Q: A glutamate juts from one of the target's helices, beside a patch of alanine, isoleucine and proline. What protein is this, and what faces that patch?

A: The target is uroporphyrinogen-III C-methyltransferase from Rhodospirillales, and its partner is a helical minibinder of 65 residues. All structures and effects on binding described here are computed, and none has been checked by experiment.

Q: Here are the sequences.

Target: MTSVFLVGAGPGDPDLLTVKALRLLQTADVVLHDSLVGKKILTLVSNKARLVDVGKRCGKTSAAQGEICRLLVAEARAGYRVVRLKGGDPMVFGRATEEMDALRETGIAFEVVPGITAATAAAAALQISLTRREVARSVHFLTGHGAAGGLPEHDWVALARGGGTLAVYMGAQTLPGLAAHLIEAGMSPDTPALAVENAALPGQRVLSGTLGALPRLLATAAPEGPVLVLIGQALADEAVAQGTLAAAVAG

Starting binder: NKKIEKQAGKAEEYPEKQWKFAVKMAKRFGVNVEDYDSPQDFMRAFLERMEKHGMPEYIIARLLQ

Predicted structure:
Amino acid sequence: MTSVFLVGAGPGDPDLLTVKALRLLQTADVVLHDSLVGKKILTLVSNKARLVDVGKRCGKTSAAQGEICRLLVAEARAGYRVVRLKGGDPMVFGRATEEMDALRETGIAFEVVPGITAATAAAAALQISLTRREVARSVHFLTGHGAAGGLPEHDWVALARGGGTLAVYMGAQTLPGLAAHLIEAGMSPDTPALAVENAALPGQRVLSGTLGALPRLLATAAPEGPVLVLIGQALADEAVAQGTLAAAVAG
Amino acid sequence: NKKIEKQAGKAEEYPEKQWKFAVKMAKRFGVNVEDYDSPQDFMRAFLERMEKHGMPEYIIARLLQ
Repeated sequence: MTSVFLVGAGPGDPDLLTVKALRLLQTADVVLHDSLVGKKILTLVSNKARLVDVGKRCGKTSAAQGEICRLLVAEARAGYRVVRLKGGDPMVFGRATEEMDALRETGIAFEVVPGITAATAAAAALQISLTRREVARSVHFLTGHGAAGGLPEHDWVALARGGGTLAVYMGAQTLPGLAAHLIEAGMSPDTPALAVENAALPGQRVLSGTLGALPRLLATAAPEGPVLVLIGQALADEAVAQGTLAAAVAG
Repeated sequence: NKKIEKQAGKAEEYPEKQWKFAVKMAKRFGVNVEDYDSPQDFMRAFLERMEKHGMPEYIIARLLQ
């Protein structure tokens, strides 16, 4: 009998929950959620369930992940049906491995429920495909923020030469270094690049530019919400320039 | 800009590795070393371009390594 579910909440739009995620939220005894999970999602949780904001409970330190894992185990051992609710998808920069390892080590049965990750949410909201025949045959998910707090090491030459779409999570503050590394490694500064704040949410803001120009644009915009950065030639669709598409629809 | 003028003033002091990085990186942004009469003028132009693109602190840190 499965007692713990690691569930993706998607970007925060309730309409982008999976049906399974919704069913689990409505039948849970306890929901352990990240602070960034949208309030609208939380209103769908059973009124009989206990809601725990693990960001507030466990803090923001590196030790907080261990406390979250301990709490998951404790709630399951108490006999509760537990939903661990994570923004986006648990398997994409969500630290699900640590939680799964803790559950395995204690013999607690669990399932993982996918969610809409930021890259696909942003692409859908902008109506720009991440892949495109003969232009981008791969998508690469990478983080702009490592465990040590800065830009992590990446194989910049492989990324610059790969020809696919780069989807950069948690890269708003390190974008200048990331862009400089890619350009030094051979990627054109004129490569299309987008920064999407609050993808698929009412507060969505889109900055459209090039790899070379985007760091300044993003710094000037001073985003307050989560930012996904997309880089690649697939983003150069003539029909999708934000100003042009928006104006055509409005007119 | 004081940081840009300071680093431009040091243009002849950079080791060969850092100079090659600057020349290569500048070229990627259309700033060609051969278009300038002095290393200082080139470095100023390069760093001003990096400021426009939001990268000057990262570039300056690389030049100081």

How do they meet?

A: The glutamate is the target's Glu184, which forms a salt bridge with the binder's Arg62. From binder helix 2, Phe21 rests against Glu184, Met25 covers Ala180, Ile183 and Glu184, Arg28 leans on Ile183, and Phe29 touches Ile183 and Pro189. His53, in helix 3, hydrogen-bonds to the backbone of the target's Gly212. In helix 4, Met55 meets the target's Ala180 and Gly212, while Tyr58 lies over Gly177 and Ala180 and hydrogen-bonds to His181.

Q: What does Tyr58Phe do to the binder?

A: It is computed to be unfavorable. Phenylalanine keeps the ring but lacks the hydroxyl, so the hydrogen bond to the target's His181 may matter in this design. The variant has no reliable modelled pose to confirm that.

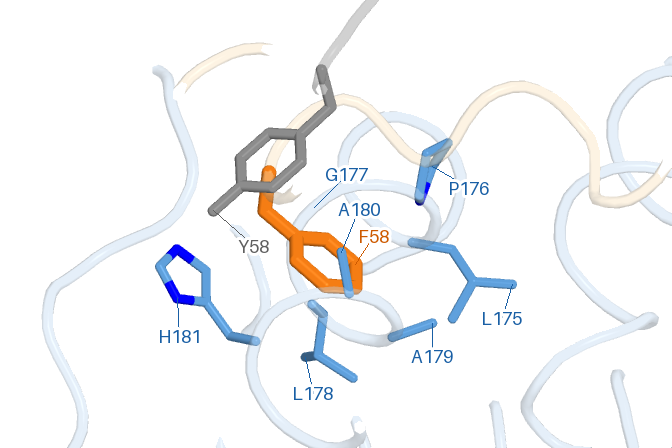
Tyr58Phe laid onto the earlier pose near target Gly177, Ala180 and His181, with the old side chain gray, the new one orange and target residues blue. Only one of the repeated predictions is pictured each time, with dashes for its possible hydrogen bonds; the text goes by what most predictions agree on, which may be fewer bonds.

Q: And Met25Tyr, in helix 2?

A: This variant scores below the starting design. Flexible methionine fits across the target's Ala180, Ile183 and Glu184, where a rigid, bulkier ring may not. Its own placement is uncertain.

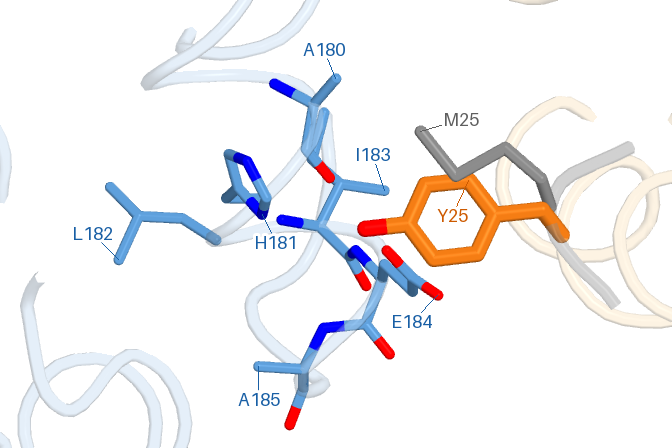
Met25Tyr laid onto the earlier pose beside target Ala180, Ile183 and Glu184.

Q: What about Gly54Ser, in the loop before helix 4?

A: It is expected to reduce affinity. Gly54 only grazes the target's Pro176, Pro215 and Arg216, and no dependable pose emerges with serine. The turn may need glycine's backbone freedom, or have little room for a side chain.

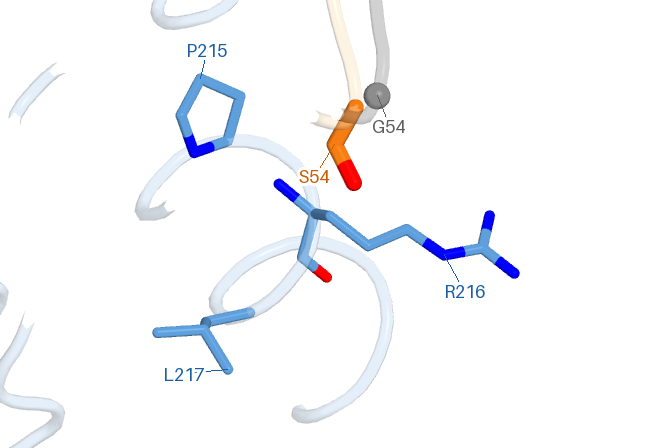
Gly54Ser laid onto the earlier pose near target Pro215 and Arg216.

Q: How does Tyr58Asn fare?

A: The variant is predicted to bind more weakly, so the starting design remains the current lead. Asparagine can hydrogen-bond, but it is probably too small to cover the target's Gly177 and Ala180 as a ring does. The pose is again unresolved.

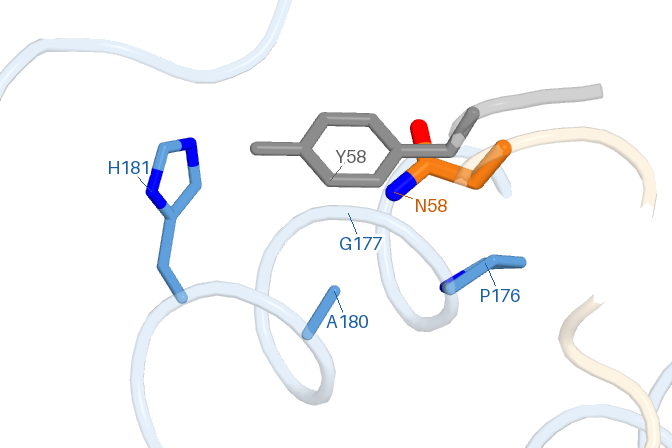
Tyr58Asn with target Pro176, Gly177, Ala180 and His181.

Q: What happens with Phe21Tyr + Arg28Lys + Pro56Leu + Tyr58Phe?

A: The combination scores far above the start and becomes the current lead. Tyr21 rests on the target's Glu184 as phenylalanine did. Lys28 keeps the contact with Ile183 and adds a hydrogen bond to its backbone. Phe58 still covers Gly177 and Ala180, and now packs against His181 without a hydrogen bond. Position 56 has no lasting target contact before or after, though leucine might suit helix 4 better than proline.

No single substitution can take the credit. Tyr58Phe was unfavorable alone, so its effect may depend on its neighbours, or the others may outweigh it.

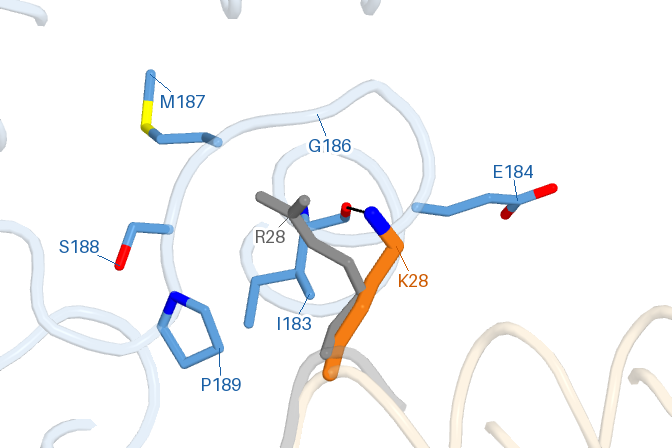
Arg28Lys with target Ile183, Glu184 and Pro189.

Q: What comes of adding Gln7Ala, in helix 1?

A: It is predicted to stabilize the complex and is carried forward. Neither residue stays in touch with the target, and the binder's Met55 even loses its contact with Ala180, so the contacts don't explain the gain. Alanine favors helices and may steady the binder's fold.

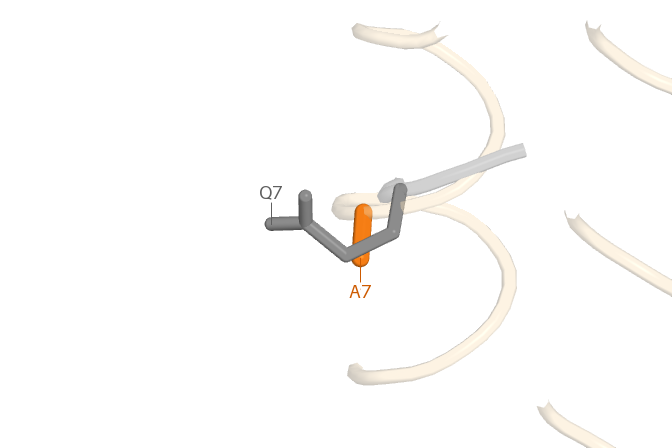
Gln7Ala, with no target residue close enough to be drawn.

Q: What is the effect of Lys28Gly?

A: It is computed to be strongly unfavorable. Both the packing and the hydrogen bond at the target's Ile183 disappear, and glycine merely brushes Pro189. Elsewhere, the binder's Lys24 gains a hydrogen bond to the Glu184 backbone, Phe29 reaches Gly212, and Met55 shifts from Gly212 to Ala180. These evidently fail to compensate. Glycine probably leaves Ile183 less covered and may also loosen helix 2.

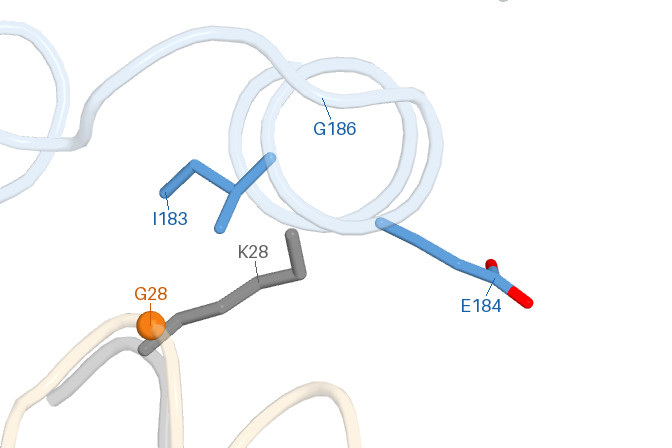
Lys28Gly beside target Ile183, Glu184 and Gly186.

Q: And Lys28Arg, restoring the original residue?

A: It scores about level with the current lead, which keeps lysine. Arginine makes the same packing and backbone hydrogen bond with the target's Ile183, as suits another long, positive side chain. This suggests Arg28Lys contributed little to the earlier large gain.

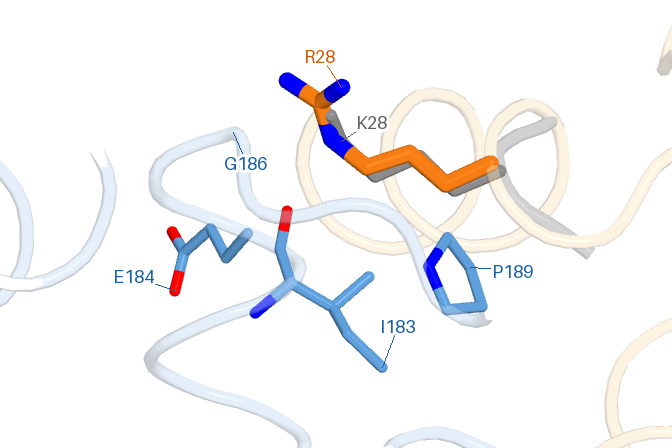
Lys28Arg with target Ile183, Glu184, Gly186 and Pro189.

Q: How about His53Asp, in helix 3?

A: It is expected to reduce affinity sharply. In the current lead, His53 lies against the target's Gly212 and shares a backbone-to-backbone hydrogen bond with Arg216. Aspartate keeps both, and the binder's Met55 regains Ala180, so the contacts alone don't account for the drop. Partly burying a charge against Gly212 may be costly.

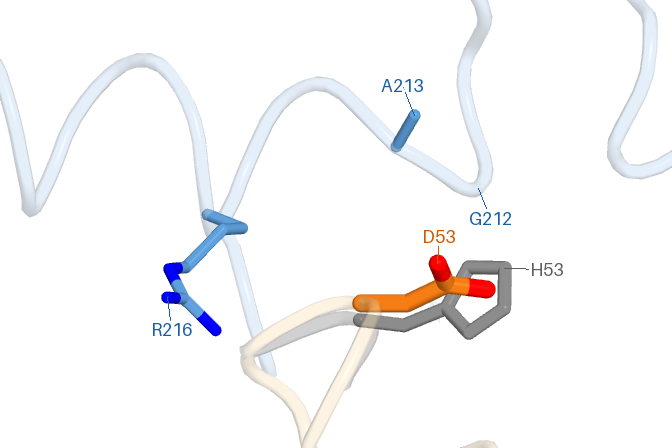
His53Asp near target Gly212, Ala213 and Arg216.

Q: What does Lys28Asn do?

A: This variant is predicted to bind more tightly and takes over as the current lead. Asparagine gives up the hydrogen bond to the target's Ile183 backbone but packs against both Ile183 and Pro189. That bond therefore seems dispensable, and a compact, neutral side chain may fit this nonpolar corner better than a long, charged one.

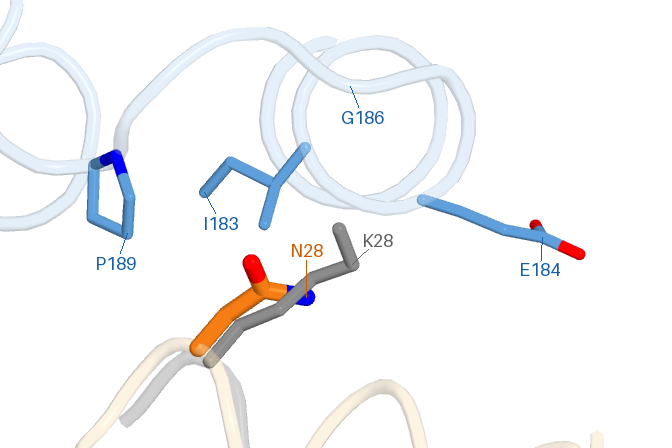
Lys28Asn with target Ile183, Glu184, Gly186 and Pro189.

Q: What about Tyr21Trp + Glu51Tyr + His53Tyr + Phe58Lys?

A: Together they are predicted to destabilize the complex severely. In the current lead, Tyr21 touches the target's Glu184, Glu51 hydrogen-bonds through its backbone to Arg216, His53 meets Gly212 and Arg216, and Phe58 covers Gly177, Ala180 and His181. The variant cannot be placed with confidence. Three larger side chains and a charge over Ala180 are all plausible burdens, but their effects can't be separated.

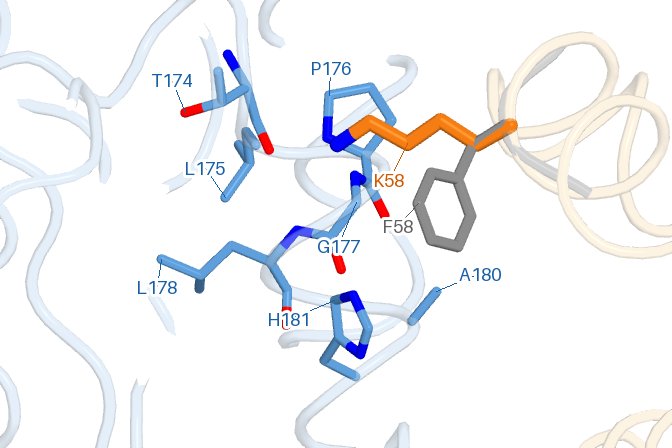
Phe58Lys laid onto the earlier pose near target Gly177, Ala180 and His181.

Q: And His53Lys alone?

A: It scores far below the current lead. The backbone hydrogen bond with the target's Arg216 survives, but position 53 no longer touches Gly212, although the binder's Phe29 picks up Gly212 and Met55 picks up Ala180. Since both charges do poorly here, the site may prefer histidine's flat, largely neutral ring.

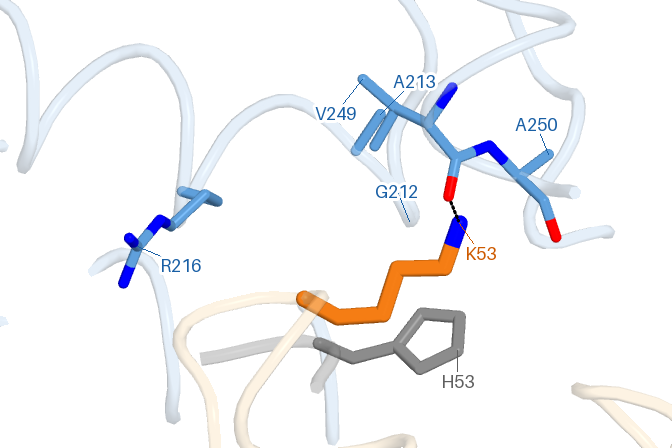
His53Lys near target Gly212, Ala213 and Arg216.

Q: How does Lys24Pro + Phe29Leu + Phe58Ile + Arg62Ile turn out?

A: The set is computed to be highly unfavorable. It replaces the lysine that now hydrogen-bonds to the target's Glu184 backbone, the arginine that pairs with that glutamate, and the rings over Ile183 and Ala180. Isoleucine cannot form a salt bridge, and proline is likely to disrupt helix 2. With no credible pose and four substitutions, the cause stays open.

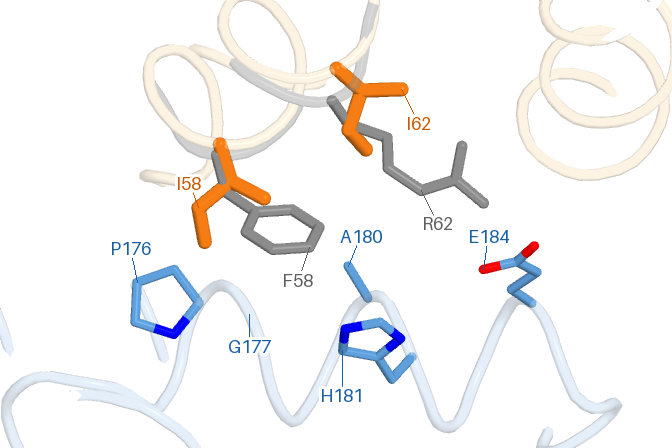
Phe58Ile + Arg62Ile laid onto the earlier pose near target Gly177, Ala180, His181 and Glu184.

Q: What does Phe29Tyr do?

A: It is predicted to bind much more weakly. Phe29 sits against the target's Ile183 and Pro189, whose side chains offer no partner for a hydroxyl. The added group may crowd the site or be buried unpaired, though the pose is too uncertain to tell.

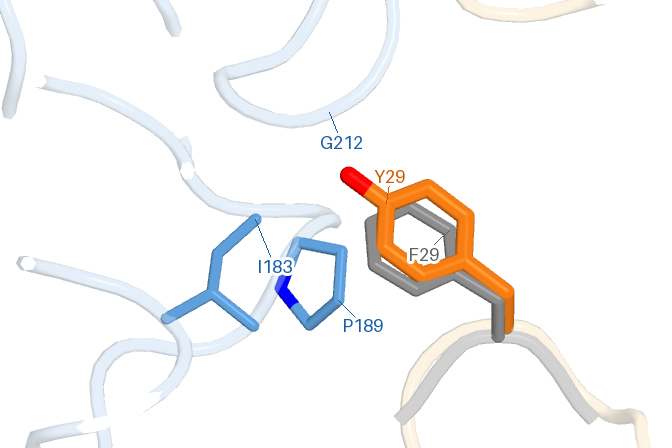
Phe29Tyr with target Ile183, Pro189 and Gly212.

Q: And Tyr21His + Asn28Tyr + Met55Tyr + Phe58Asn?

A: A large loss of affinity is expected. In the current lead, these positions touch the target's Glu184, its Ile183 and Pro189, its Ala179 and Gly212, and the patch around Ala180, respectively. No trustworthy pose remains. Asn58 was also unfavorable in the starting design, but tyrosines at 28 and 55 could crowd the interface too, and no substitution is isolated here.

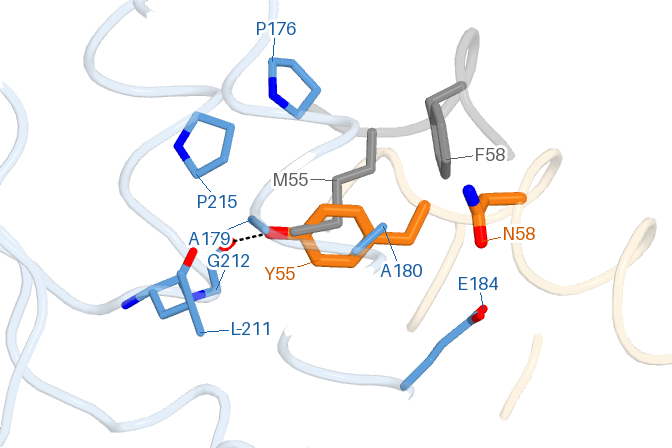
Met55Tyr + Phe58Asn near target Pro176, Ala179, Ala180 and Gly212.

Q: Which design comes out best overall?

A: The one carrying Gln7Ala + Phe21Tyr + Arg28Asn + Pro56Leu + Tyr58Phe. It scores far above the start, and its interface is predicted with confidence.

Final binder: NKKIEKAAGKAEEYPEKQWKYAVKMAKNFGVNVEDYDSPQDFMRAFLERMEKHGMLEFIIARLLQ

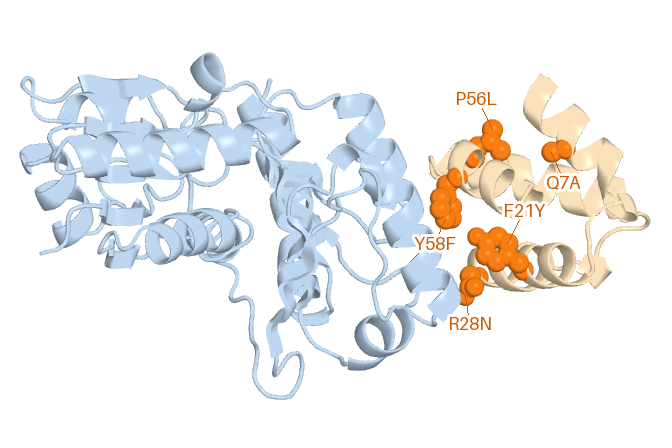
The whole final complex, with the target pale blue, the binder pale orange and side chains that differ from the start as orange spheres.

Q: So what does this target want from a binder?

A: The predictions favor close, mostly nonpolar coverage of the target's Ala180, Ile183 and Pro189: flexible methionine at binder position 25, phenylalanine at 29 and compact asparagine at 28. An aromatic ring at 58 covers Gly177, Ala180 and His181, with phenylalanine succeeding only alongside other substitutions. Near Gly212 and Arg216, they favor keeping His53 and Gly54.

The best design also surrounds the target's Glu184 with Tyr21, Lys24 and Arg62, sets Met55 against Ala179 and Gly212, and links Glu51's backbone to Arg216, though none of these positions was varied alone. Away from the interface, alanine is preferred to glutamine at 7. The predictions disfavor tyrosine at 25 or 29, glycine at 28, either charge at 53, serine at 54 and a small polar residue at 58.